# Shaping a nanobody against a bacterial DNA-binding protein

The target was a DNA-binding protein from Pseudomonadota.

Target sequence: MMQTVSIPPNLAEISKGRDHIQTAEVARITNHKPQTVRKSYCMTGAYFGIRPLKLGNRLLWPVADIAKLLNGGVAQ

Starting nanobody, numbered sequentially along the chain: QVQLQESGGGLVQAGGSLRLSCAVSGISASSARMYWYRQAPGKQRELVAIIGRSGGTDYADSAKGRFTISRDNTKNTVYLQMDNLKPEDTAVYYCNAYWGLREYWGQGTQVTVSS

Predicted complex (target, then binder):
């Protein structure tokens, strides 16, 4: 069972085919400052309900989840 | 049924090498995000290496330069080559896959690095 998610053009350009992007890239595509994303993560463990992977000291955000958010985020 | 089976662990002296294998069944490994995690006694499970569906890789700082994740699509198997092993690499190593919005875990393989 595999979901196909349409990748918006701006996200496609930023992600460059990767499966994960970093916090600064998430901030850029959602038109917020990186601090906003970090604060949400610190307070709730997520950003708009998206939970990142932690790789050492870096947070990695799944592109598929960001794409769902940008496409209007459905109750799924 | 999706299954992940790790192998290749064992006892090795510091400075040595091991190659871990994660045999994948039930799905194509190339259609999943594949990860290696490890958990040392008394510590939280930590992410060590990533290989994405596109083949892109990333590593924890503690593994960078010493560990290499790879995938052989003809054998449907993901590998973790571990070189220049250190006692702090001692842990149970787990293969993890994210496919179809579900996570799948192997049973783990023990790696013990003696000084």
């Amino acid at each position: 069972m595999m979901q196909t998610v349409s990748i918006p053009p701006n996200l496609a350009e930023i992600s460059k085919g990767r499966d994960h992007i970093q916090t600064a890239e998430v901030a850029r595509i959602t038109n917020h400052k990186p601090q906003t994303v970090r604060k949400s993560y610190c307070m709730t463990g997520a950003y708009f309900g998206i939970r990142p992977l932690k790789l050492g000291n870096r947070l990695l955000w799944p592109v598929a989840d960001i794409a769902k958010l940008l496409n209007g985020g459905v109750a799924q | 049924q999706v299954q992940l089976q790790e192998s290749g662990g064992g006892l090795v002296q510091a400075g040595g090498s091991l190659r871990l294998s994660c045999a994948v069944s039930g799905i194509s490994a190339s259609s999943a995000r594949m990860y290696w995690y490890r958990q040392a006694p008394g510590k939280q499970r930590e992410l060590v290496a990533i290989i994405g569906r596109s083949g892109g890789t990333d590593y924890a700082d503690s593994a960078k330069g010493r560990f290499t994740i790879s995938r052989d699509n003809t054998k449907n198997t993901v590998y973790l080559q571990m070189d220049n092993l250190k006692p702090e690499d001692t842990a149970v190593y787990y293969c993890n896959a994210y496919w179809g919005l579900r996570e799948y875990w192997g049973q783990g393989t023990q790696v013990t690095v003696s000084s």

All structures and binding effects described here were computed, and none was measured.

## CDR1 and its CDR2 neighbours

The first candidate changed the binder's tyrosine 35 to phenylalanine and tyrosine 59 to arginine, and came out behind in the prediction. Tyr35 had hydrogen-bonded to target His20, and the Tyr59 backbone to target Arg58. The variant could not be placed reliably, leaving the cause unresolved.

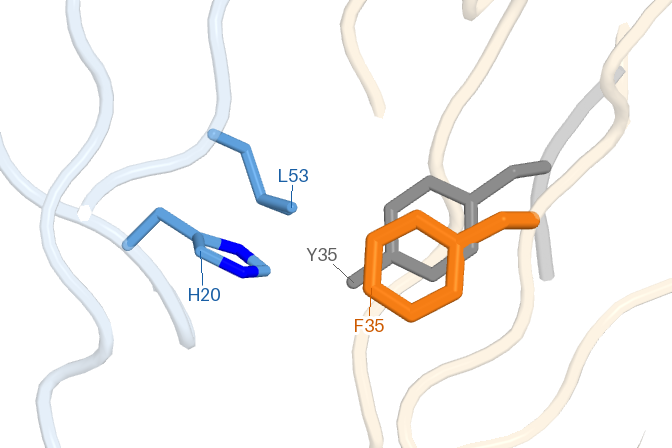
Tyrosine 35 (gray) to phenylalanine (orange), with target His20 and Leu53 in blue. In every panel, a dashed line is a polar contact in that particular model; the text counts only contacts that most of the models share.

With serine 31 to alanine and arginine 33 to asparagine, the modelled interface improved greatly. Position 31 still only grazed target Met2, while Asn33 rested against target His20 as well as Asp19. CDR2 lost a salt bridge and a hydrogen bond, but in CDR3, Tyr98 gained a hydrogen bond to target Asp65 and Leu101 settled against target Val5 and Ala64. Removing the long arginine may have allowed a closer fit, though neither substitution was tested alone. This became the incumbent, the design to beat.

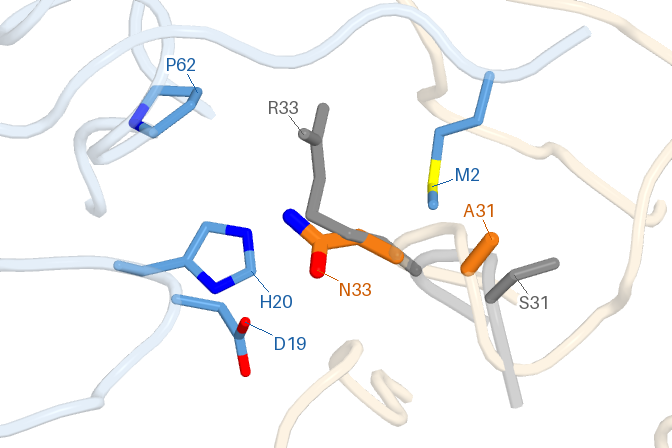
Arginine 33 to asparagine and serine 31 to alanine, with target Met2, Asp19, His20 and Pro62.

Changing tyrosine 35 to glutamine and arginine 53 to leucine was predicted to impair binding severely. The tyrosine ring had lain against target His20 and Leu53, while Arg53 made a backbone hydrogen bond to target Asp19. No dependable binding geometry emerged, perhaps partly because glutamine lacks that flat packing surface.

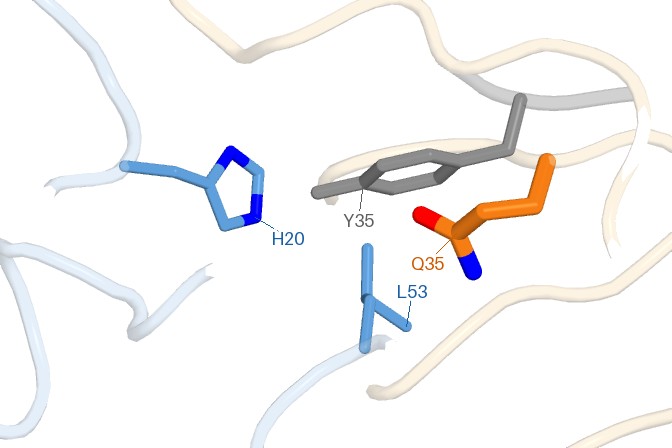
Tyrosine 35 to glutamine, with target His20 and Leu53.

## Across the three loops

Asparagine 33 to leucine, paired with leucine 101 to lysine, fell far behind in the prediction. Asn33 had touched target Asp19 and His20, and Leu101 target Val5, Ala64 and Lys68. A greasy residue at a polar site and a positive charge near a lysine were both plausible liabilities, but no trustworthy complex was available to check.

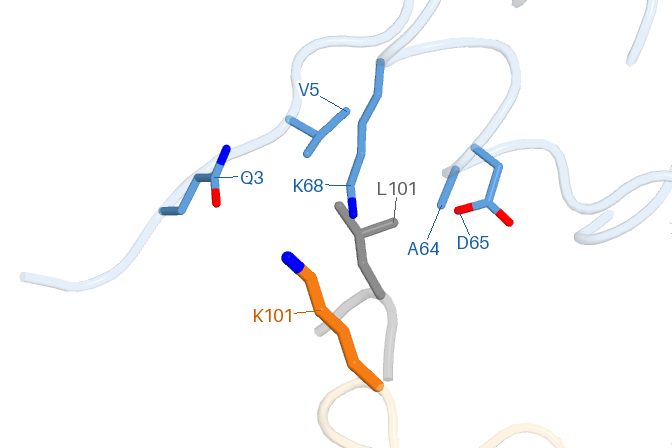
Leucine 101 to lysine, with target Val5, Ala64, Asp65 and Lys68.

The candidate carrying isoleucine 50 to threonine and aspartate 58 to serine was predicted to bind much worse. Ile50 had only brushed the target, whereas binder Asp58 lay against target Leu55 and formed a salt bridge with target Arg58. Losing that charge pair may have contributed, although the variant's placement was uncertain.

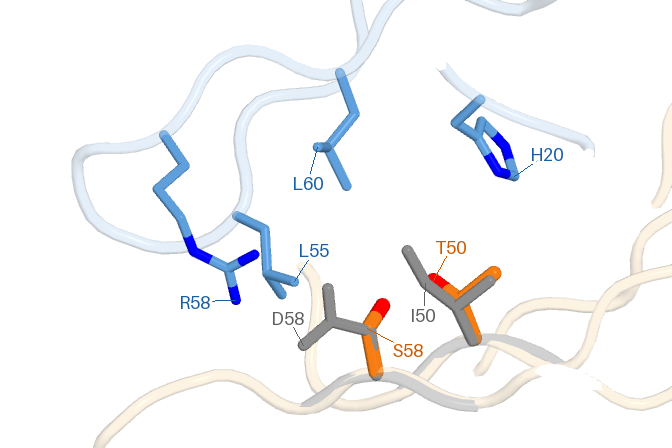
Aspartate 58 to serine and isoleucine 50 to threonine, overlaid on the earlier pose with target His20, Leu55, Arg58 and Leu60.

Serine 54 to histidine with tyrosine 98 to phenylalanine was expected to reduce affinity sharply. Ser54 had hydrogen-bonded to target Asp19, and Tyr98 to target Asp65. Hydroxyl groups suit such acidic partners, and each substitution removed one, which could explain why no convincing complex appeared.

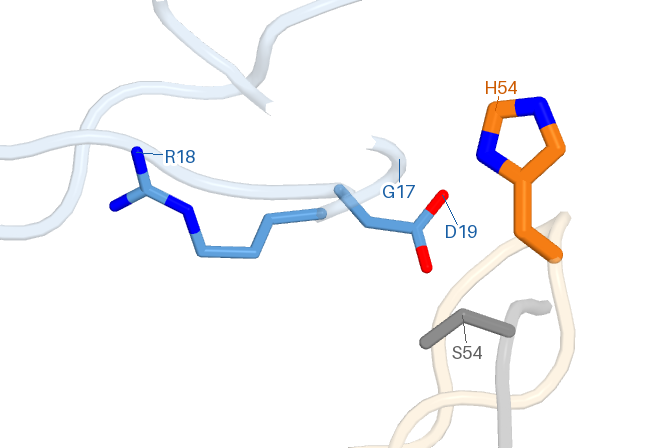
Serine 54 to histidine, with target Gly17, Arg18 and Asp19.

After arginine 53 to tyrosine and glycine 100 to arginine, the modelled interface deteriorated badly. Position 53 traded its backbone hydrogen bond to target Asp19 for packing against target Asp19 and Ala64. Gly100 had skimmed target Gln3, but Arg100 found no lasting partner, and neighbouring Leu101 lost target Val5.

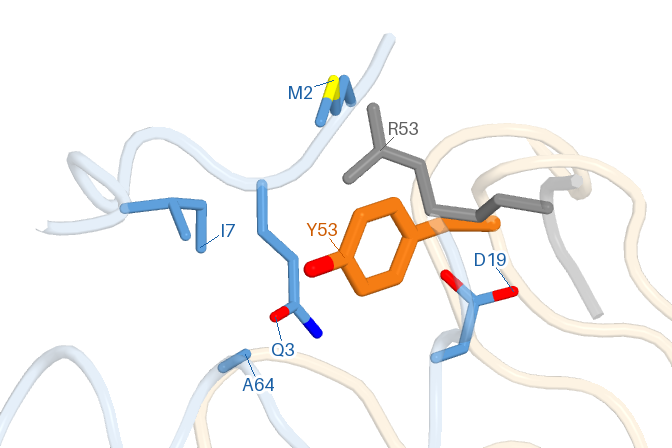
Arginine 53 to tyrosine, with target Met2, Asp19 and Ala64.

## Around target His20

Tyrosine 35 to phenylalanine, now alone, came out far behind in the prediction. Phenylalanine keeps the ring but lacks the hydroxyl, and the nanobody no longer had a well-defined position. This suggested that the hydrogen bond to target His20 helped anchor it.

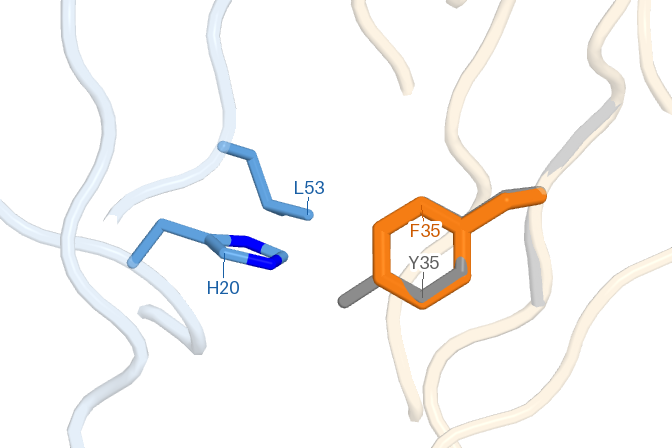
Tyrosine 35 to phenylalanine, superimposed on the earlier pose with target His20 and Leu53.

Glycine 52 to glutamate was predicted to improve binding greatly. Glycine had scarcely reached target Asp19. Glutamate lay along target Arg18, Asp19 and His20, hydrogen-bonding to the backbone of the latter two and to the His20 side chain. Backbone NH groups are good partners for a carboxylate, and these bonds apparently outweighed the nearby negative charge of Asp19.

Binder Arg53 also regained its salt bridge to target Asp19, although Ser54 lost its hydrogen bonds there, and binder Leu47 picked up target Leu53. This candidate became the incumbent.

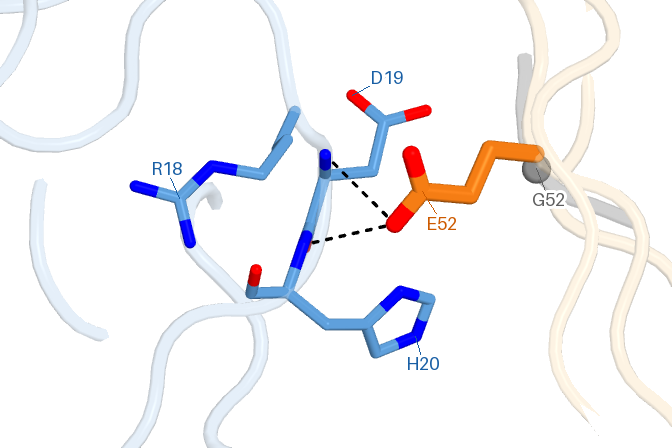
Glycine 52 to glutamate, with target Arg18, Asp19 and His20.

## CDR3 and the CDR1 tyrosine

Changing leucine 101 to glutamine was expected to reduce affinity substantially. Leucine had nestled against target Val5, Ala64, Asp65 and Lys68, while glutamine merely grazed target Gln3 and Lys68. Binder Tyr98 also lost its hold on target Asp65. A polar amide seemed poorly suited to the hydrocarbon surfaces of this patch.

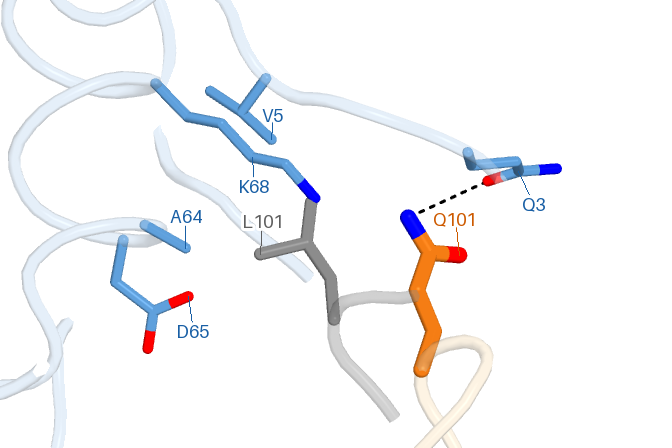
Leucine 101 to glutamine, with target Gln3, Val5, Ala64, Asp65 and Lys68.

Tyrosine 35 to phenylalanine returned, this time alongside Glu52, and the candidate was predicted to bind worse. The ring still met target His20 and Leu53, but its hydrogen bond was gone, and binder Glu52, Tyr98 and Leu101 each lost some packing. Glu52 may have cushioned the loss without making the hydroxyl dispensable.

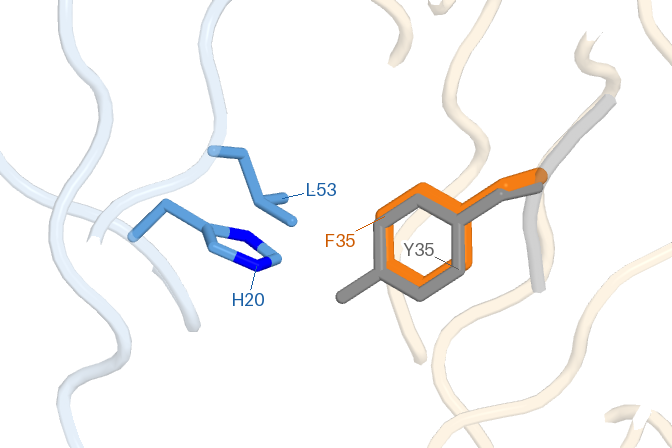
Tyrosine 35 to phenylalanine, with target His20 and Leu53.

Glycine 100 to alanine left the prediction essentially unchanged. Either residue only brushed target Gln3, and binder Trp99 lost its contact with target Met2 at no evident cost. The incumbent kept its glycine.

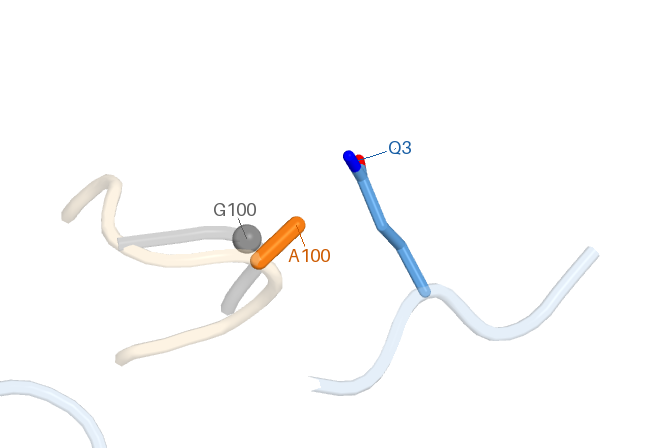
Glycine 100 to alanine, with target Gln3.

With leucine 101 to isoleucine, the modelled interface deteriorated. Isoleucine made no consistent contact with the patch leucine had covered, and binder Tyr98 again let go of target Asp65. Isoleucine is similarly hydrophobic but branches nearer the backbone, so shape probably mattered too.

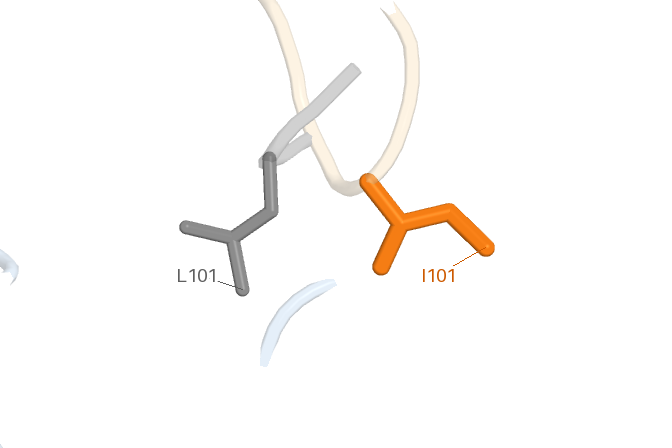
Leucine 101 to isoleucine, with the old binder overlaid on the new pose.

Tyrosine 35 to valine plus tyrosine 98 to lysine was predicted to impair binding heavily. Valine kept none of Tyr35's contacts, and Lys98 lay against target Leu53 instead of bonding to target Asp65. Binder Leu101 also lost target Val5 and Ala64, so the disruption spread beyond the substituted sites.

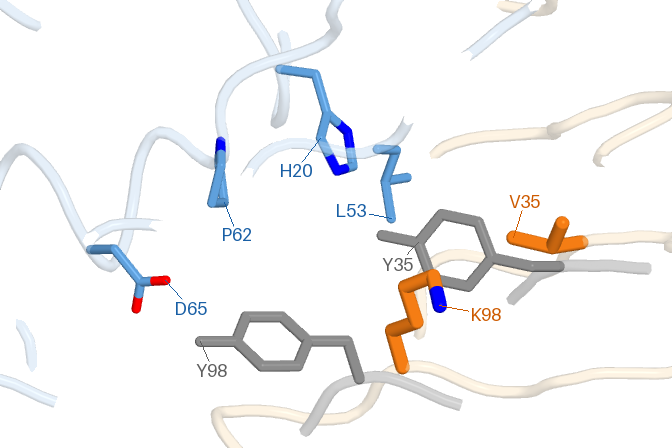
Tyrosine 98 to lysine and tyrosine 35 to valine, with target His20, Leu53, Pro62 and Asp65.

## Along CDR2

Glutamate 52 to isoleucine with tyrosine 59 to methionine came out far behind in the prediction. No reliable complex emerged. Isoleucine's side chain cannot reproduce glutamate's hydrogen bonds to target Asp19 and His20, though a cost from Met59 could not be excluded.

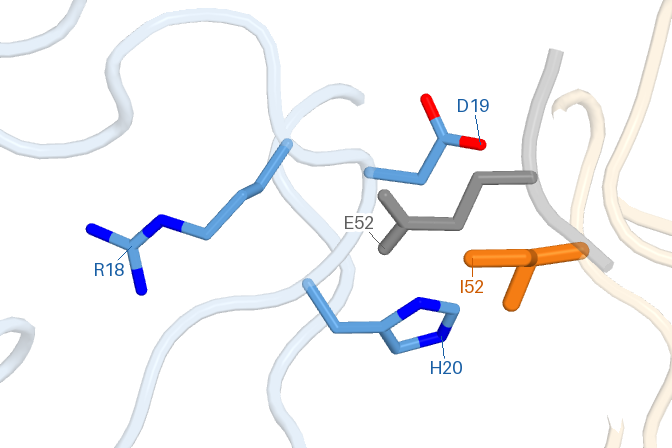
Glutamate 52 to isoleucine, with target Arg18, Asp19 and His20.

On its own, glutamate 52 to aspartate was expected to reduce affinity drastically. The charge was preserved, yet the binder could not be positioned with confidence. Aspartate is one methylene shorter and probably could not reach the same partners in the target loop.

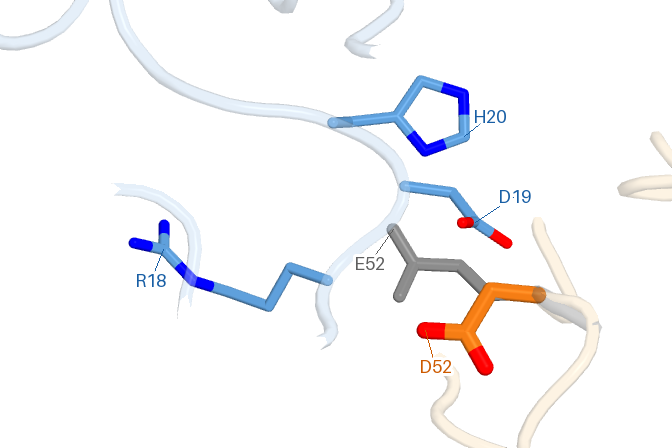
Glutamate 52 to aspartate, overlaid on the earlier pose with target Arg18, Asp19 and His20.

A candidate combining arginine 53 to serine and aspartate 58 to serine was predicted to bind far worse. The original residues had formed salt bridges with target Asp19 and Arg58, respectively, which neutral serine cannot do. The binding geometry became uncertain, and the individual costs could not be separated.

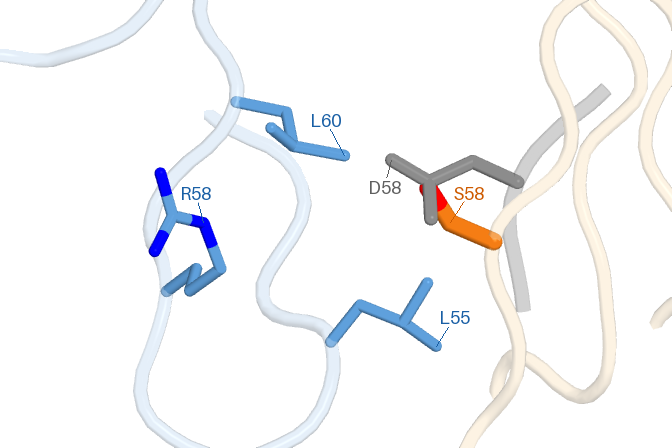
Aspartate 58 to serine, with target Leu55, Arg58 and Leu60.

Tyrosine 59 to phenylalanine drew roughly level with the incumbent in the prediction and was not kept. The hydrogen bond to target Arg58 survived, as it came from the binder's backbone and needed no hydroxyl.

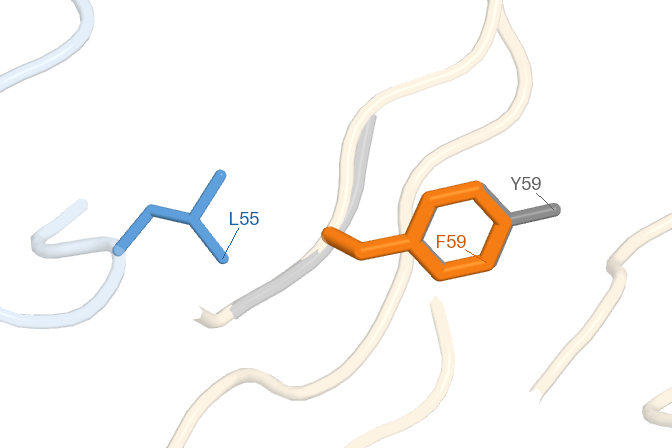
Tyrosine 59 to phenylalanine, with target Leu55.

Glutamate 52 to glutamine, together with tyrosine 59 to valine, was predicted to impair binding severely. No credible arrangement emerged. Glutamine has glutamate's reach, but its neutral amide may have suited the backbone of target Asp19 and His20 less well. Losing the ring at position 59 could also have mattered.

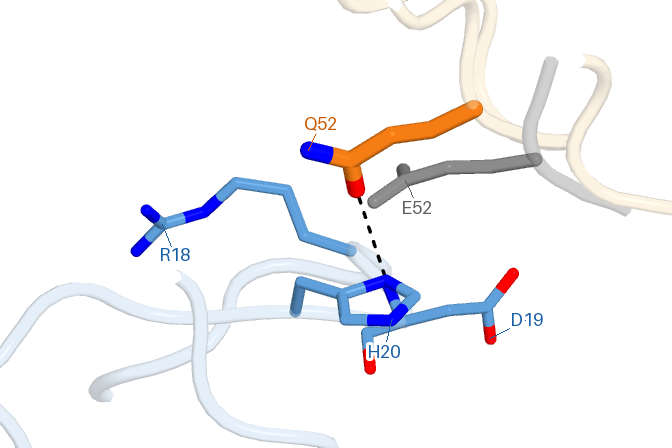
Glutamate 52 to glutamine, with target Arg18, Asp19 and His20.

## The whole interface

The best design carried serine 31 to alanine, arginine 33 to asparagine and glycine 52 to glutamate, and was predicted to bind far better than the starting nanobody.

Final sequence: QVQLQESGGGLVQAGGSLRLSCAVSGISASAANMYWYRQAPGKQRELVAIIERSGGTDYADSAKGRFTISRDNTKNTVYLQMDNLKPEDTAVYYCNAYWGLREYWGQGTQVTVSS

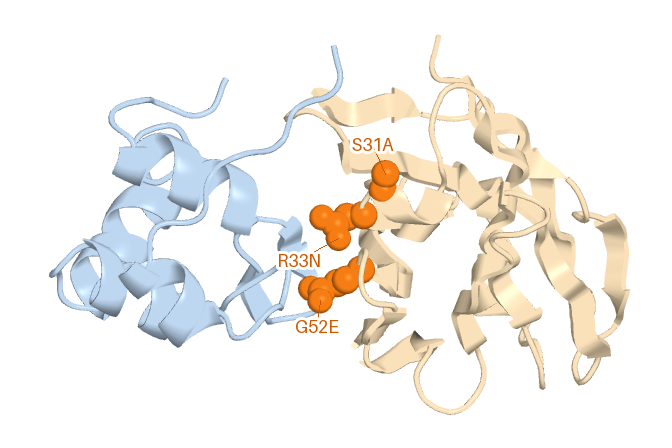
The final complex, with the target pale blue, the binder pale orange and side chains that differ from the start as orange spheres.

The predictions favored a binder that met the target's Arg18 to His20 loop with well-placed polar groups: glutamate at 52, apparently for its reach and carboxylate, and tyrosine at 35 for its hydroxyl-bearing ring. Asparagine at 33 was favored jointly with alanine at 31. In CDR3, leucine at 101 best fitted the patch around target Val5 and Ala64.

Binder Arg53, Asp58 and Tyr98 complemented target Asp19, Arg58 and Asp65, respectively, though they were only ever changed in paired substitutions. Phenylalanine at 59 and alanine at 100 were tolerated without gain. The predictions argued against shortening Glu52, removing the Tyr35 hydroxyl, or making Leu101 polar or differently branched, however conservative those substitutions looked.